The target is dihydroorotate dehydrogenase from Clostridium: MRVLIIGGDNLESILCKLHEKGFNNIEHISGRDGWNKKTNMLVKSQKVDLVIVLVDFINHCVVKNTKERLKKSNIRAIFSKRSWVHLESHLNNFCAVRNA

The starting design was a minibinder of 79 residues: NEAEDINVFAFFSAIFSNLSEEMLERIRKALSKEERKIFDELYRIFDKYPDEDEFIKLFRKLRRRVLRVEREILRVLRQ

A model of the two together, with the target as the first chain:
Amino acid sequence: MRVLIIGGDNLESILCKLHEKGFNNIEHISGRDGWNKKTNMLVKSQKVDLVIVLVDFINHCVVKNTKERLKKSNIRAIFSKRSWVHLESHLNNFCAVRNA
Amino acid sequence: NEAEDINVFAFFSAIFSNLSEEMLERIRKALSKEERKIFDELYRIFDKYPDEDEFIKLFRKLRRRVLRVEREILRVLRQ
């Protein structure tokens, strides 16, 4: 599974915990400039299976636009606060819904 | 509790962000009339922005009804 993480500045321990859950193919961008040509290229050229948007420090309008772009492209997405408590719950529920 | 609130929000976020409109309509048709009212309200919350704060306000007010909708959606998905 190929994952793109948008936002979150410094991922620190999140990457380690994502690796422990089996997410080993991860690309990261800041997302502060919104959905741009780099974002679109990464999503399209790398055949991203999941986008995780860390919403803590991204303005709501940018999050909304990102959601609309991902939905239009039929790319599955998680919108989560950066804390592991939130992200783990979103990952667990994403996997449960995907496998149903 | 706070962990349950987060988990239930994450469940509905996964439902509304990632299921096709066809699957959402299938789920909606399997719900009772009362459950559909809650489902439709939740759909509106998630439609443009997955707003955790607005979800939690609804969830705290209507906890039992929202949890029932969660259970019924899971039942439909796991057939």

The site on the target spanned a helix carrying H60, V63, K64, K67 and K71, a strand and loops running from R76 to K81, and a helical stretch from V85 to V97. The binder laid its first helix along that last stretch and brought the loop after its third helix toward H60 and F79. All structures and binding outcomes here are computational predictions, and none was measured in an experiment.

The first variant combined I15V, K48E and P50E, and it ranked higher than the starting design. In the binder's loop, P50 had rested on the target's F79; glutamate kept that contact and added a salt bridge to K67. Position 48 traded a positive charge for a negative one near the target's K64, while V15, in the first helix, drew back from V97. Acids plausibly suited this lysine-rich patch, though no substitution was tested alone. All three entered the baseline, the best design so far.

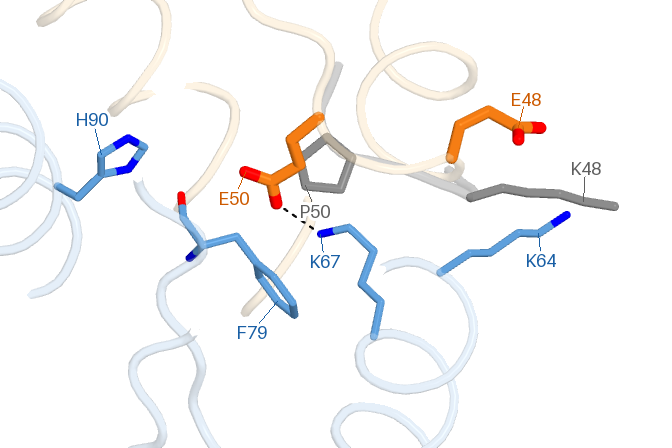
P50E and K48E near the target's K64, K67 and F79, with old side chains gray, new ones orange and target residues blue. Throughout, dashed lines are the polar contacts of just the one model drawn; some don't hold up in repeat predictions, and the text doesn't count them.

Next came V15F with E52Q, which ranked far lower and yielded no reliable pose. In the baseline, E52 on the binder's fourth helix formed a salt bridge with the target's K81 and a hydrogen bond with H86. Glutamine lacks the charge for that bridge, and phenylalanine may have been too bulky at 15, but either could have been responsible.

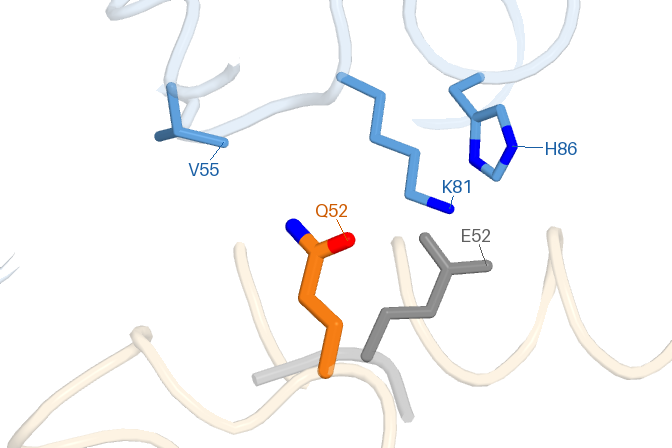
E52Q with the target's K81 and H86.

E21T, in the binder's second helix, left computed binding about level. Glutamate had only grazed the target's K71, and threonine made no lasting contact, so there was apparently little to lose. The baseline kept E21.

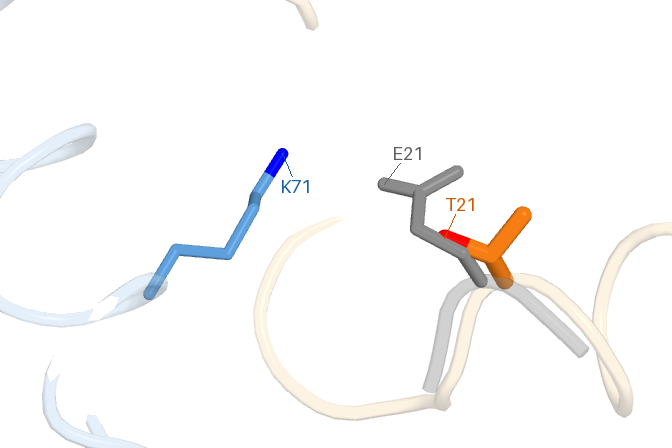
E21T beside the target's K71.

With N7H, F16Y and N18E, all in the first helix, computed binding went down sharply. N7 had hydrogen-bonded to the target's N93, which histidine hardly reached, and Y16 lost phenylalanine's faint contact with K71. E18 gained a salt bridge to the target's R76 but gave up asparagine's hydrogen bond to the backbone of A77. The lost hydrogen bonds may have outweighed the new charge pair.

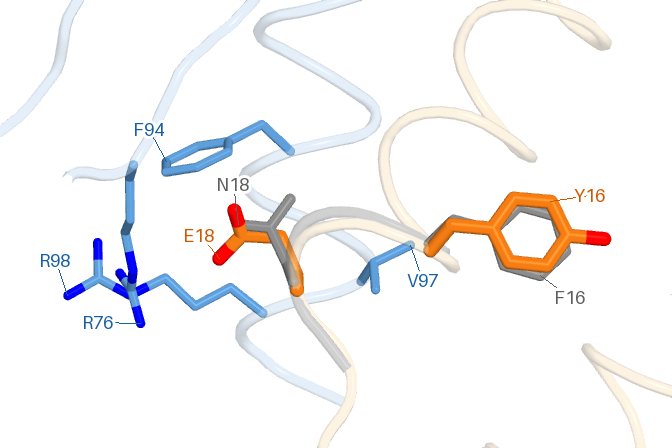
N18E and F16Y near the target's R76, F94 and V97, with the old binder laid onto the new pose.

A variant carrying S13Q, V15M and Y49Q came out far behind in the prediction. Q13 made new hydrogen bonds to the target's F79 backbone and H90, and M15 only brushed V97, as valine had. In the loop, Q49 hydrogen-bonded to the target's H60 but lost tyrosine's packing on V63. The binder's N7, S17 and N18 each lost a hydrogen bond too, suggesting that local gains came with a poorer overall fit.

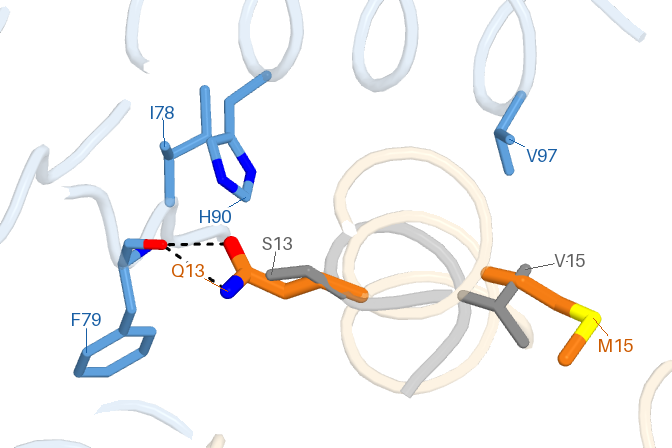
S13Q and V15M with the target's F79, H90 and V97.

E21A made no real difference to the ranking and was not kept. Like threonine, alanine had no stable contact with the target, further evidence that the glancing approach to K71 mattered little.

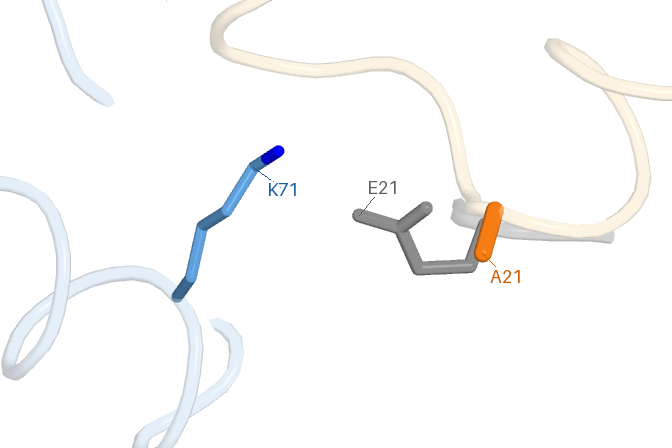
E21A next to the target's K71.

The single substitution A10L was computed to be strongly unfavorable. This alanine in the first helix nestled against the target's S89, H90 and N93. With leucine there, no dependable pose emerged, probably because the two helices sat too close to admit more than a methyl group.

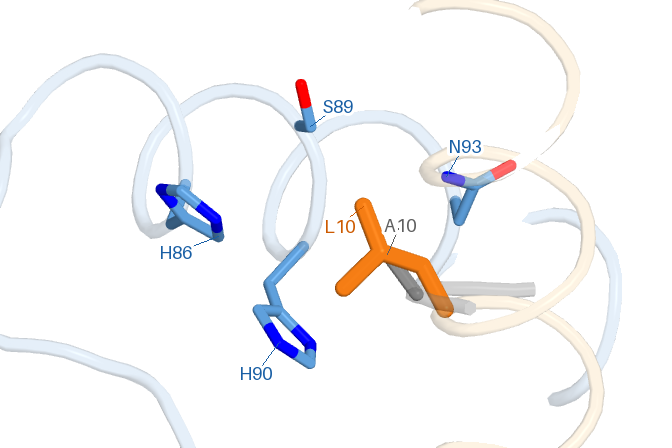
A10L among the target's H86, S89, H90 and N93.

I6T, one helical turn earlier, ranked far below the baseline. Both isoleucine and threonine packed on the target's H86, so the contacts did not explain the drop. The smaller, more polar threonine may have covered that surface less well.

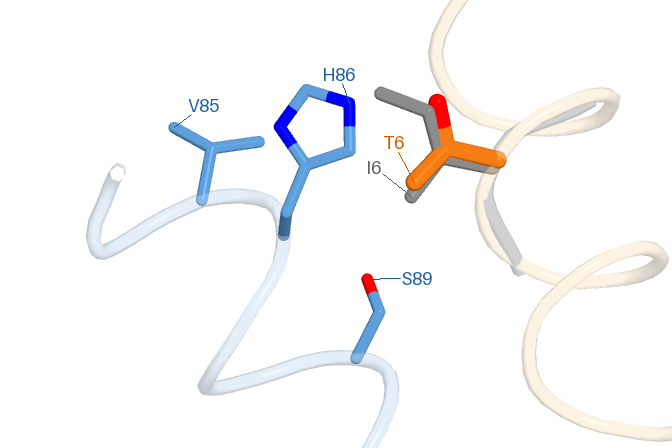
I6T with the target's V85, H86 and S89.

Pairing L19F with E21R sent computed binding steeply down. F19, just past the first helix, packed on the target's V97 as leucine had, while R21 found no steady partner, and the binder's S17 lost its hydrogen bond to K67. The ring may have shifted the helix, or arginine may have been unwelcome near the target's lysines.

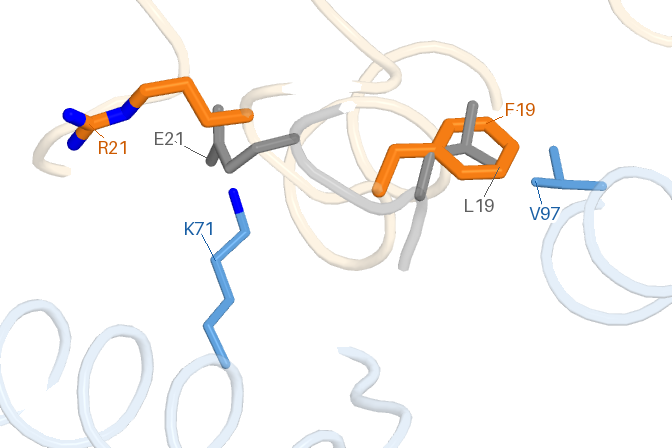
L19F and E21R near the target's V97 and K71.

The combination of I6H, E48S and E50W came out behind in the prediction. H6 still packed on the target's H86, adding a hydrogen bond to its backbone and contact with H90. W50 lay against the target's K67 and F79 but could not keep the salt bridge, and S48 only skimmed K64. Removing two acids opposite lysines was a plausible cost, though their share could not be separated from that of H6.

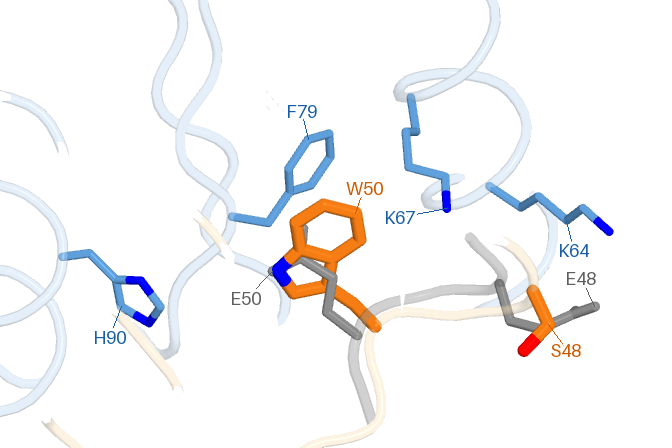
E50W and E48S facing the target's K64, K67 and F79.

S17N, near the end of the first helix, was computed to be favorable. Serine had hydrogen-bonded to the target's K67; asparagine did the same and also packed on F79. The longer side chain seemed to add surface contact without sacrificing the polar one, and it joined the baseline.

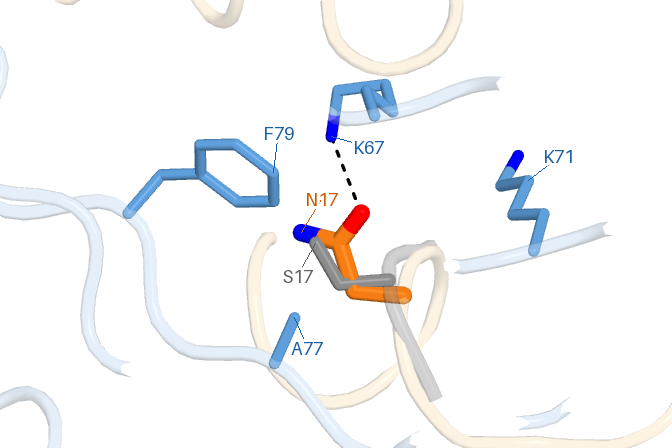
S17N with the target's K67, A77 and F79.

When F9M and E48D were added, computed binding went up. Phenylalanine in the first helix had packed on the target's H90, whereas methionine made no persistent contact. E48, which by now formed a salt bridge with the target's K64, became an aspartate only loosely touching K64 and K67. The contacts thinned and so offered no explanation for the gain. Both substitutions were carried forward.

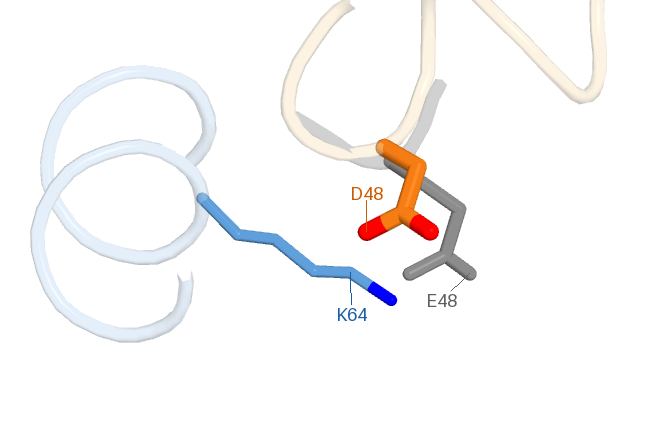
E48D beside the target's K64.

Y49T ranked lower than this new baseline. Tyrosine had reached from the loop across the target's H60 and V63, but threonine packed on H60 alone, and the binder's N7 also lost a hydrogen bond to N93. Glutamine at 49 had likewise missed V63, so the ring's reach probably mattered.

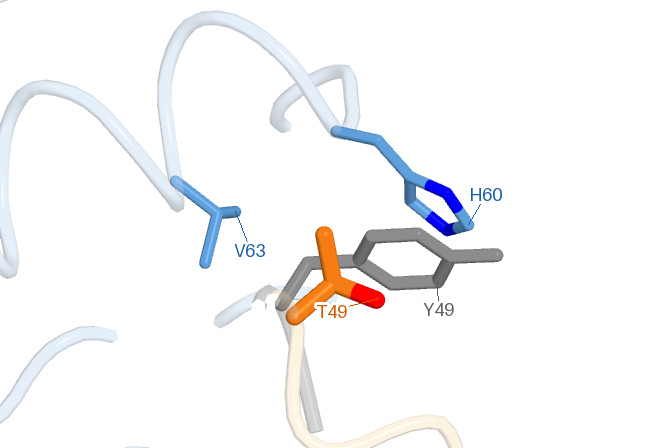
Y49T against the target's H60 and V63.

E52N was computed to be unfavorable. The shorter, neutral asparagine barely reached the target's K81 and H86, losing both the salt bridge and the hydrogen bond. Made alone, this substitution suggested that glutamate's charge, length or both were useful here.

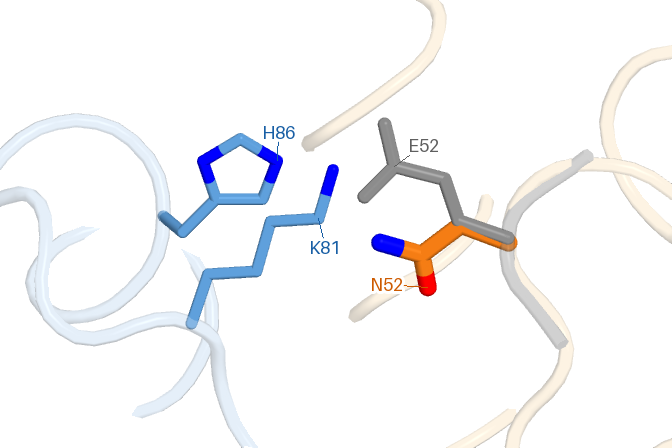
E52N near the target's K81 and H86.

A10Y, V15W and E52L together fell far behind in the prediction, with no trustworthy pose. Tyrosine put a ring where alanine had fitted against the target's S89, H90 and N93, tryptophan added bulk near V97, and leucine could not pair with K81. Crowding and lost charge both fitted earlier results, but the blame could not be divided.

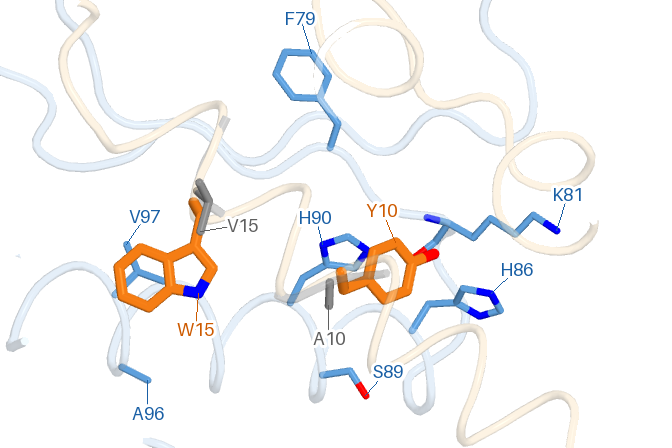
A10Y and V15W near the target's S89, H90 and V97, with the variant laid onto the earlier design's pose.

Restoring two earlier residues through N17S and D48E ranked far lower. S17 only grazed the target's K67, A77 and F79, losing asparagine's hydrogen bond and packing, while E48 stayed in faint contact with K64. This agreed with the earlier benefit of N17, although position 48 may also have contributed.

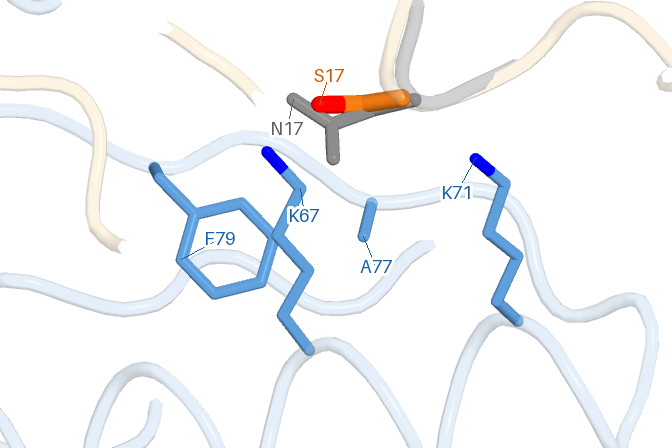
N17S with the target's K67, A77 and F79.

The best design overall carried F9M, I15V, S17N, K48D and P50E. It ranked far higher than the start and had a confidently predicted interface: NEAEDINVMAFFSAVFNNLSEEMLERIRKALSKEERKIFDELYRIFDDYEDEDEFIKLFRKLRRRVLRVEREILRVLRQ

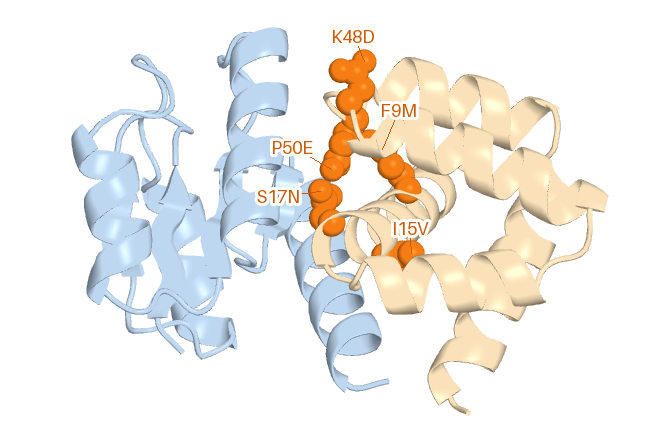
The whole final complex, with the target pale blue, the binder pale orange and side chains that differ from the start as orange spheres.

Against this target, the predictions favor a closely fitted first helix. Binder position 10 did best as a small alanine against the target's S89, H90 and N93, position 6 as isoleucine on H86, and position 17 as asparagine joining K67 and F79. Asparagines at 7 and 18 supplied hydrogen bonds to the target's N93 and A77 backbone, though they were only changed together. The binder's F11, A14 and L19 packed around V97.

Farther along the binder, the predictions favor tyrosine at 49 across the target's H60 and V63, and glutamate at 52 for K81 and H86. Acids at 48 and 50, facing K64 and K67, also look suitable, on evidence from combined substitutions. Position 21 tolerated small neutral residues. The changes to avoid are bulk at 10, threonine at 6, shorter side chains at 17 and 49, and loss of the glutamate at 52. Large residues at 15 and 19 are suspect as well, although neither position was tested alone.